The target was UPF0145 protein GX808_05335, from a Syntrophomonadaceae bacterium.

Target sequence: MIITTTQTIENRSIQEYLGLVAGESIMEAHAAKEILNGIANNKDEASEIYKSKMTQARLSAIAEMIAKAEKMGADAIVAIGFNYQVIHDEMLMFATSGTAVKLAESALSM

Starting minibinder sequence: HSLKEKIKERFKKPEMRKLGESLLKFAEALKESESPENKALGEQAYNLIIEAIENPDMSDEEFEKRADVIVDKFENQ

A model of the two together, with the target as the first chain:
């Protein structure tokens, strides 16, 4: 499966638009606040713990989006975007989205 | 043992286990890519997991930093 942030794929025409695919991961901001409070004088350690949770959330959301596109029989996901939001000052949501498509046969296919 | 079980054995902290499992899912998804750039990122993610399993001296911090670099490259391509 081809995955891109662009709307098109060089040398491959889009044959069918299958629809929106998305992935999301939610991390409770309260856990981050507790970590920071416990390490009031050591910001570097608190930053590393928080960063690990952020990296995990990004990976999980991306993997979910790809899995949904695979279930739809997609050849590619185009126009991928990334976003995050703090919800009610208590939760951090990381989201990714894209458009699942079927591609025409490659120009090298006979 | 599966690679998922080896990740569970390699990392003691629950958050590091989840990070490893998420990286594995990401790698599996990208290794099937026809895009050379995304296939290479998937291979880099797989190789990082294997390297961590084979090298117990790799710190949790080093594993996380290298995983973050791979995700940043995916997001900024």
């Amino acid at each position: 499966m081809i995955i891109t942030t662009t709307q098109t794929i060089e040398n491959r025409s889009i044959q069918e638009y299958l629809g929106l695919v998305a992935g999301e991961s939610i991390m409770e901001a309260h856990a981050a606040k507790e970590i920071l409070n416990g390490i009031a004088n050591n910001k570097d350690e608190a930053s590393e713990i928080y960063k690990s949770k952020m990296t995990q959330a990004r990976l999980s959301a991306i993997a979910e989006m790809i899995a949904k596109a695979e279930k739809m029989g997609a050849d590619a996901i185009v126009a991928i975007g990334f976003n995050y939001q703090v919800i009610h000052d208590e939760m951090l949501m990381f989201a990714t989205s894209g458009t699942a498509v079927k591609l025409a046969e490659s120009a090298l296919s006979m | 043992h599966s690679l998922k079980e080896k990740i569970k054995e390699r990392f003691k902290k629950p958050e590091m286990r989840k990070l490893g499992e998420s990286l594995l899912k990401f790698a599996e998804a990208l290794k099937e890519s026809e895009s050379p750039e995304n296939k290479a990122l998937g291979e880099q993610a797989y190789n990082l997991i294997i390297e961590a399993i084979e090298n117990p001296d790799m710190s949790d911090e080093e594993f996380e930093k290298r995983a973050d670099v791979i995700v940043d490259k995916f997001e900024n391509q």

All structures and effects on binding described here are a computer model's informed guesses, not measured results.

## Design 1: L30I and V71W

The first design made two substitutions. Leu30, in the binder's second helix, had packed against the target's Ile3, while Val71, in its fourth helix, had rested on the target's Arg58 and Leu59.

Together, L30I and V71W were predicted to diminish binding, and the starting sequence remained the parent. The model could not place this binder with confidence, so there were no reliable new contacts to read. Tryptophan is much larger than valine and may have crowded the target's helix, but the effect of either substitution alone was unknown.

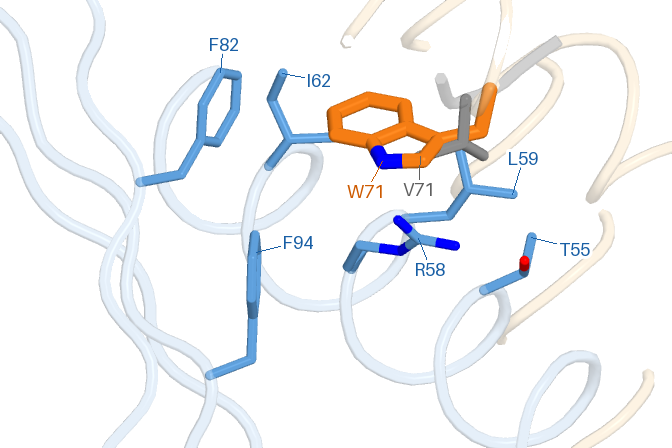
V71W beside the target's Arg58, Leu59 and Ile62, with the old side chain in gray, the new one in orange and target residues in blue. Each close-up shows one of several predicted models, with close polar atoms joined by dashes; some don't hold up in repeat predictions, and the text doesn't count them.

## Design 2: D68E

Asp68, in the binder's fourth helix, had formed a hydrogen bond with the target's Thr55 and a salt bridge with Arg58. D68E kept the negative charge and lengthened the side chain by one carbon.

Predicted binding was essentially unchanged, and the substitution was not kept. Glu68 only grazed Thr55 and Arg58, which suggested that the aspartate's neat polar contacts had contributed less than their appearance implied.

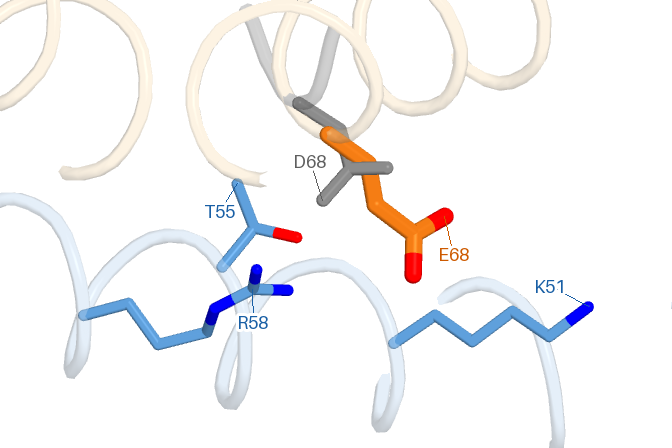
D68E with the target's Lys51, Thr55 and Arg58.

## Design 3: E32Q

Glu32, in the binder's second helix, had made only glancing contact with the target's Met1. E32Q swapped its acid group for a neutral amide of similar size.

The prediction showed neither a gain nor a loss, so the parent sequence stayed. Gln32 packed on Met1 and hydrogen-bonded to its backbone, while the binder's Leu19 lost contact with the target's Thr55. A bond to the very end of a chain, which is often mobile and exposed to water, may be worth little.

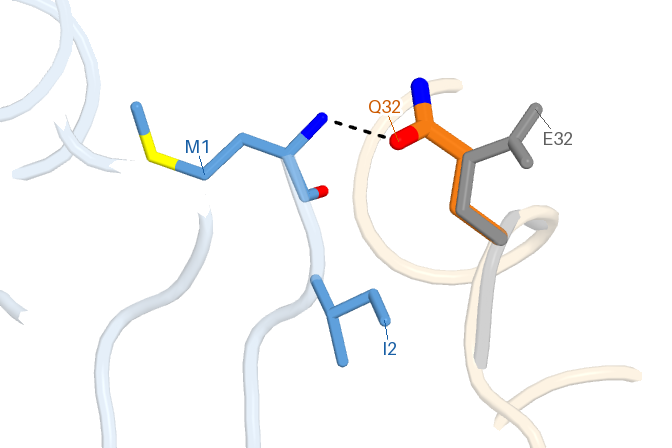
E32Q near the target's Met1 and Ile2, with the old binder overlaid on the new pose.

## Design 4: F26S

Phe26 reached from the binder's second helix to Leu59 and Ile62 on a target helix. F26S replaced its aromatic ring with a small polar side chain.

This was a predicted loss, and it was discarded. No dependable binding pose emerged. Serine probably could not cover the hydrophobic surface that the ring had buried, and it is also less favorable in a helix.

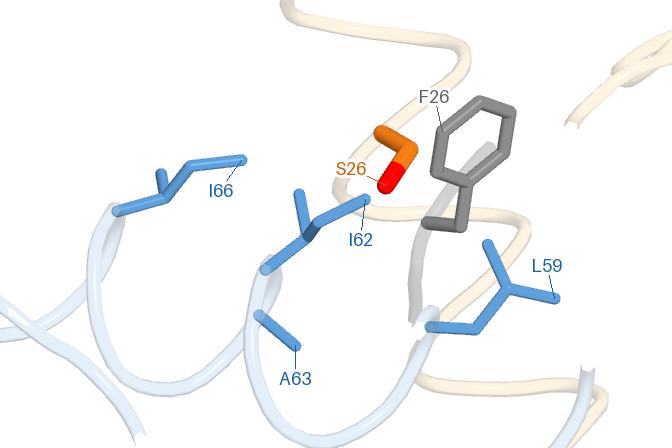
F26S with the target's Leu59, Ile62, Ala63 and Ile66.

## Design 5: L30V and E75I

L30V shortened the binder residue that packed on the target's Ile3. E75I, in the fourth helix, replaced a glutamate that had formed a salt bridge with the target's Arg58 and leaned on Phe82.

The pair left predicted binding about where it was and was not carried forward. Val30 still reached Ile3, and Ile75 packed against Arg58, Phe82 and Phe94. Elsewhere, the binder's Phe26 lost contact with the target's Ile62, and its Glu34 lost a salt bridge to the target's Arg12. The added hydrophobic packing may have roughly offset what was given up.

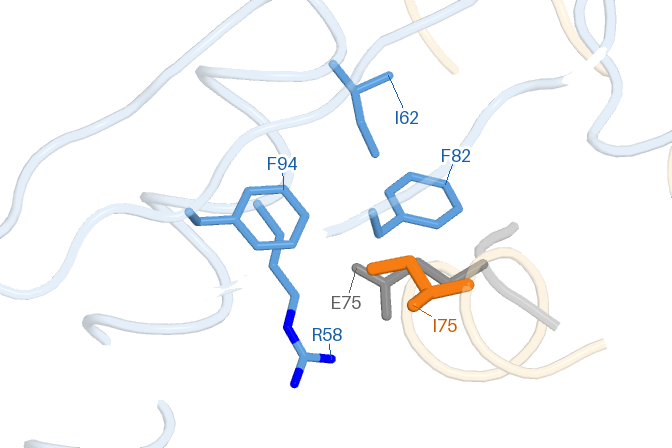
E75I among the target's Arg58, Ile62, Phe82 and Phe94.

## Design 6: S33R and Q77W

Both substitutions put large side chains outside the binder's helices. Ser33 had brushed the target's Met1, Ile2 and Ile3, and Gln77, the binder's last residue, had made a backbone hydrogen bond to the target's Thr5.

S33R with Q77W was predicted to diminish binding, leaving the parent sequence in place. The position of the binder became uncertain. Both sites lay against the target's N-terminal stretch, where extra bulk may have been hard to fit, though either substitution could have been responsible.

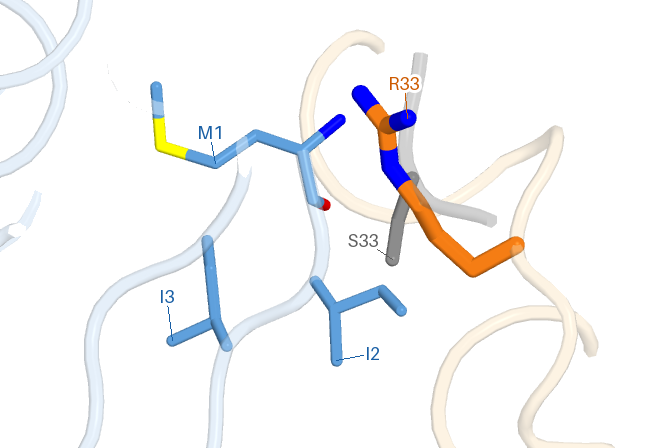
S33R beside the target's Met1, Ile2 and Ile3.

## Design 7: K18T

Lys18, in the binder's second helix, had lain against the target's Gln56. K18T exchanged this long, charged side chain for a short, neutral one.

There was no appreciable change in predicted binding, and lysine was retained. Thr18 made no consistent contact with the target, so the packing against Gln56 appeared dispensable.

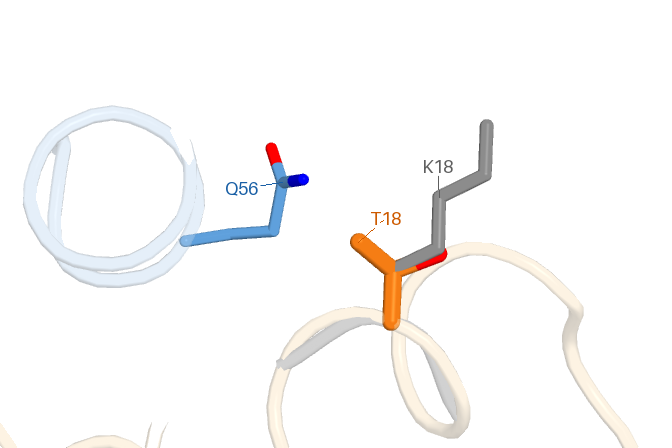
K18T near the target's Gln56, with the old binder overlaid on the new pose.

## Design 8: E34T

Glu34 sat in the loop after the binder's second helix, where it had packed on the target's Ile2 and formed a salt bridge with Arg12. E34T shortened it and removed its charge.

The substitution was predicted to boost binding, and this design became the parent sequence. Thr34 itself only skimmed the target's Ile9 and Glu10, but contacts shifted farther away. The binder's Lys18 and Glu75 gained hydrogen bonds to the target's Ser60 and Tyr84, respectively, and Asp68 replaced Glu64 in packing on the target's Ser52. The binder may have settled into a better position, perhaps helped by having one less negative charge near Glu10.

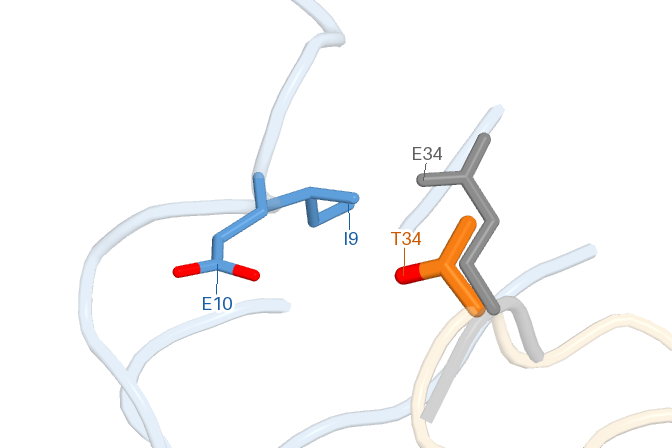
E34T near the target's Ile9 and Glu10, with the old binder overlaid on the new pose.

## Design 9: S22V and K25F

These substitutions made the binder's second helix more hydrophobic. Ser22 had packed on the target's Leu59. Lys25 had stretched across the target's Ala63 and Ile66 and ended in a salt bridge with Glu70.

The result was a large predicted loss, and neither substitution was kept. The model found no convincing pose. A branched valine may have been too wide for the space beside Leu59, and phenylalanine could not have paired with Glu70, but this design could not separate the two explanations.

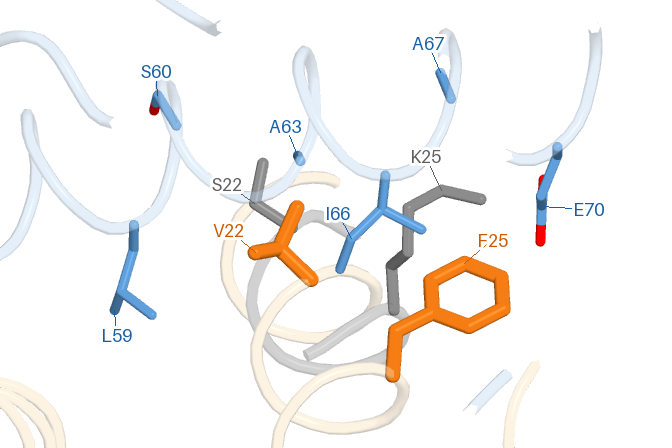
K25F and S22V along the target helix bearing Leu59, Ala63, Ile66 and Glu70.

## Design 10: V71L

The binder's Val71 had packed against the target's Arg58 and Leu59. V71L added one carbon and moved the side chain's branch point away from the backbone.

This gave a predicted gain and joined E34T in the parent sequence. Leu71 touched the same target residues, so no new partner explained the improvement. Leucine plausibly filled the space more snugly, and it generally suits a helix better than valine does. The earlier tryptophan, although tested with a second substitution, hinted that the room here was limited.

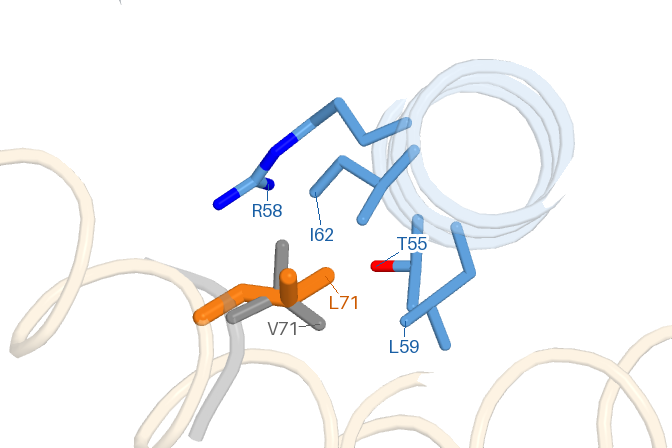
V71L with the target's Thr55, Arg58, Leu59 and Ile62.

## Design 11: D68Y

In the parent sequence, the binder's Asp68 still hydrogen-bonded to the target's Thr55 and paired with Arg58. D68Y put a bulky, uncharged ring in its place.

Predicted binding fell sharply, and the substitution was dropped. Tyr68 packed on the target's Lys51 instead, and the binder's Asp72 also lost its salt bridge to Arg58. Since glutamate had been tolerated with only faint contacts, the likely problem was the ring's bulk or the missing negative charge, more than the loss of a particular bond.

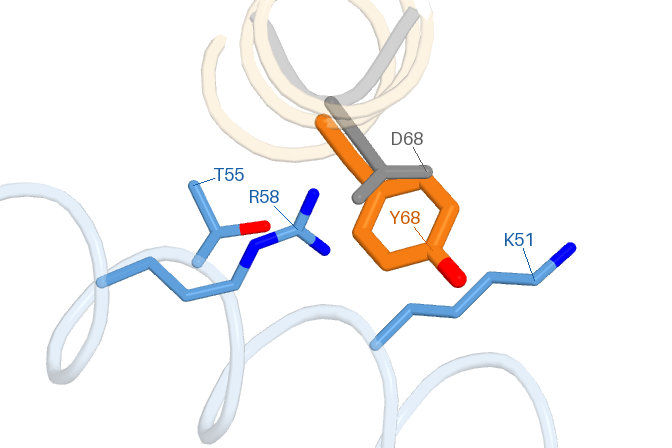
D68Y with the target's Lys51, Thr55 and Arg58.

## Design 12: L30F and E75V

L30F enlarged the binder residue resting on the target's Ile3. E75V removed the glutamate that paired with the target's Arg58 and packed on Phe82.

The combination was predicted to diminish binding greatly and was set aside. It yielded no trustworthy pose. Valine at position 30 and isoleucine at 75 had been tolerated together in an earlier parent, so losing the charge at 75 was probably not the whole story. Phe30 may have been too large, or Val75 too short to make up for the salt bridge through packing.

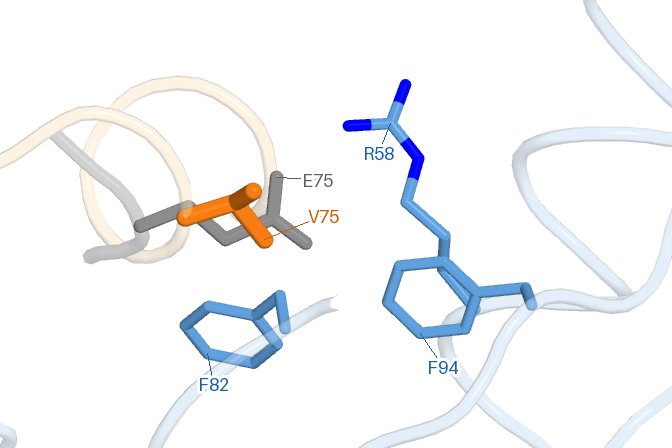
E75V beside the target's Arg58, Phe82 and Phe94.

## Design 13: F74Y

Phe74, in the binder's fourth helix, had nestled against the target's Ile3, Thr4, Thr5 and Phe82. F74Y added only a hydroxyl group to the tip of the ring.

That small addition brought a large predicted loss, and phenylalanine stayed. Tyr74 kept the contact with Phe82 but lost those with the N-terminal stretch. The site probably had neither room nor a suitable hydrogen-bond partner for the hydroxyl, forcing the ring out of position.

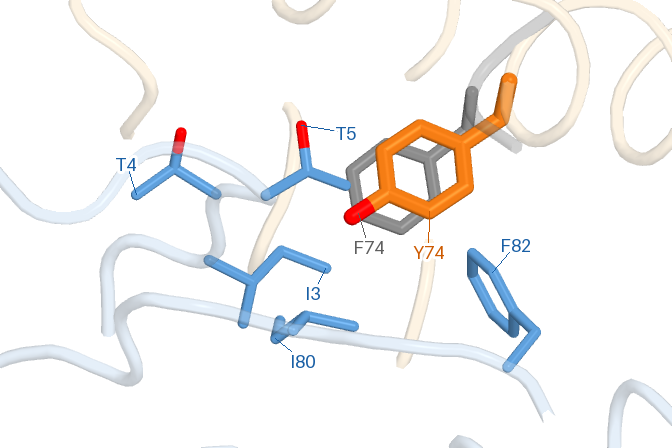
F74Y among the target's Ile3, Thr4, Thr5, Ile80 and Phe82.

## Design 14: L19R

Leu19, in the binder's second helix, had packed on the target's Thr55, Gln56 and Leu59. L19R introduced a longer, positively charged side chain.

The substitution was predicted to diminish binding steeply and was rejected. Arg19 hydrogen-bonded to the target's Ser52 and Gln56 but no longer packed on Thr55 or Leu59, and the binder's Phe26 also left Leu59. The new bonds apparently did not repay the cost of fitting a large charged group into the interface, near the target's own Lys51 and Lys53.

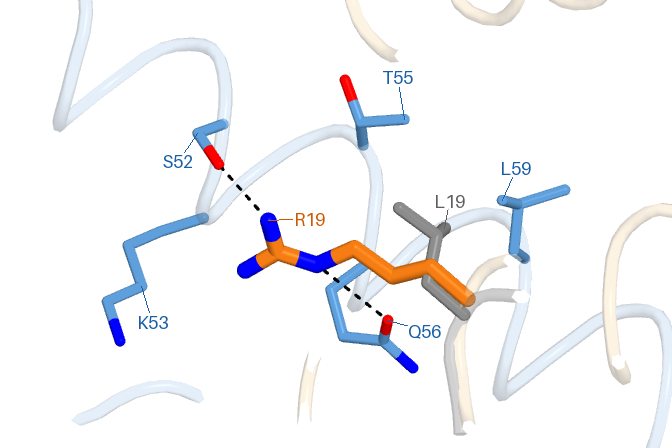
L19R with the target's Ser52, Lys53, Thr55, Gln56 and Leu59.

## Design 15: L19A and D68E

L19A trimmed the binder leucine that lay on the target's Thr55, Gln56 and Leu59. D68E again lengthened the aspartate that bonded to the target's Thr55 and Arg58.

Together they were predicted to boost binding, and both entered the parent sequence. Ala19 only just reached Leu59, and Glu68 lightly touched Lys51, Thr55 and Arg58. The binder's Phe74 gained contact with the target's Ile80, while Phe26 lost Leu59.

A smaller residue at 19 may have let the binder seat differently, which would also fit arginine's trouble being bulk or charge more than lost leucine packing. D68E had been neutral alone, but in a different parent, so the credit belonged to the pair.

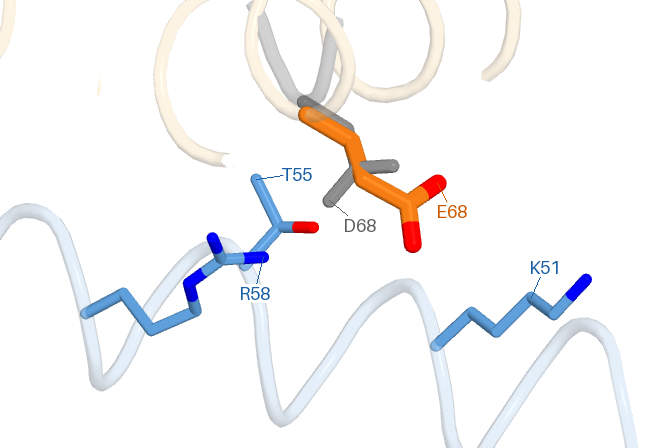
D68E with the target's Lys51, Thr55 and Arg58.

## Design 16: S33G

Ser33, in the loop after the binder's second helix, had made only slight contact with the target's Ile2. S33G removed its side chain.

Predicted binding held steady, and the parent sequence was retained. Gly33 still grazed Ile2, although the binder's Phe74 lost contact with the target's Thr4. The serine side chain seemed to contribute little.

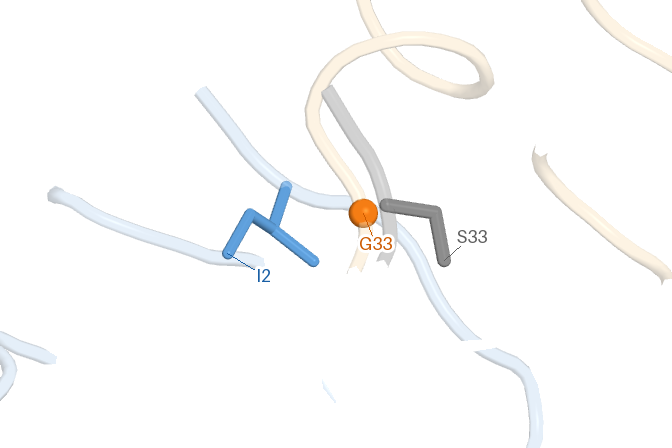
S33G next to the target's Ile2.

## Design 17: E32W and D72P

By this point, the binder's Glu32 packed on the target's Met1 and hydrogen-bonded to its backbone. Asp72, in the fourth helix, formed a salt bridge with the target's Arg58. This design replaced them with tryptophan and proline, respectively.

The outcome was a large predicted loss, and neither substitution was adopted. Trp32 packed on the target's Ile2 and Pro72 on Phe82. The binder's Ala29, Ser33 and Thr34 gained contacts with the target's Ile3, Thr4 and Glu10, respectively, but Leu71 lost Arg58 and Phe74 lost Ile3 and Thr4. Proline lacks the backbone NH that a helix needs and may have distorted the segment carrying Leu71 and Phe74, though tryptophan could also have shifted the pose.

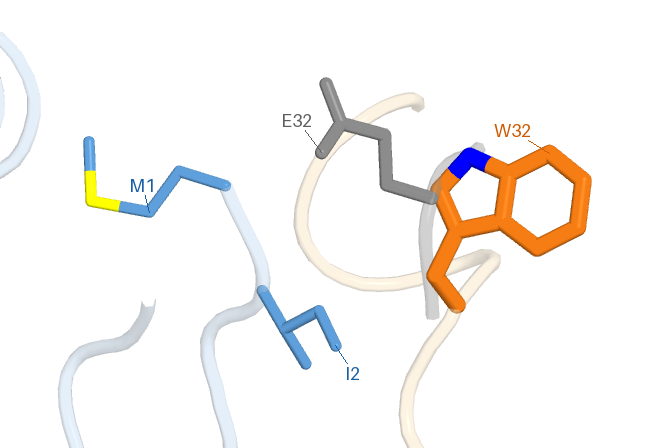
E32W near the target's Met1 and Ile2.

## What the predictions favored

The best sequence was that of design 15, carrying L19A, E34T, D68E and V71L. It had a confidently modelled interface and a large predicted gain in binding over the start.

Final sequence: HSLKEKIKERFKKPEMRKAGESLLKFAEALKESTSPENKALGEQAYNLIIEAIENPDMSDEEFEKRAEVILDKFENQ

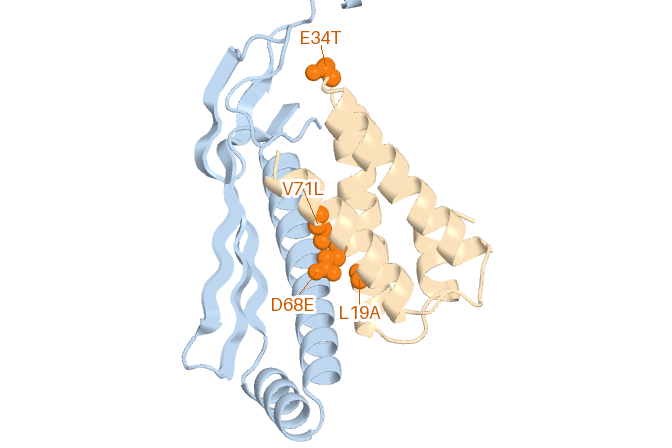
The whole final complex, with the target in pale blue, the binder in pale orange and side chains that differ from the start as orange spheres.

The predictions favored a binder whose second and fourth helices covered the target's hydrophobic Ile3, Leu59, Ile62, Ile80 and Phe82 with closely fitted side chains. On the binder, that meant phenylalanine at 26 and 74 and leucine at 71, supported by Leu23 against the target's Leu59 and by Ala29 and Leu30 against its Ile3. Small residues suited binder positions 19, 22 and 34, although only threonine at 34 showed a predicted gain on its own.

Around this core, the favored design paired the binder's Asp72 and Glu75 with the target's Arg58, kept an acidic residue nearby at 68, and matched the binder's Lys25 to the target's Glu70. Polar contacts at the edges, such as those from binder positions 18 and 32, appeared to matter less.

The predictions argued against serine at binder position 26, arginine at 19 and tyrosine at 68 or 74. With less certainty, because they were tested only in pairs, they also discouraged aromatic rings at 25, 30, 32, 71 and 77, valine at 22 or 75, arginine at 33 and proline in the fourth helix. Overall, they favored a well-fitted hydrophobic core over added bulk or extra hydrogen bonds.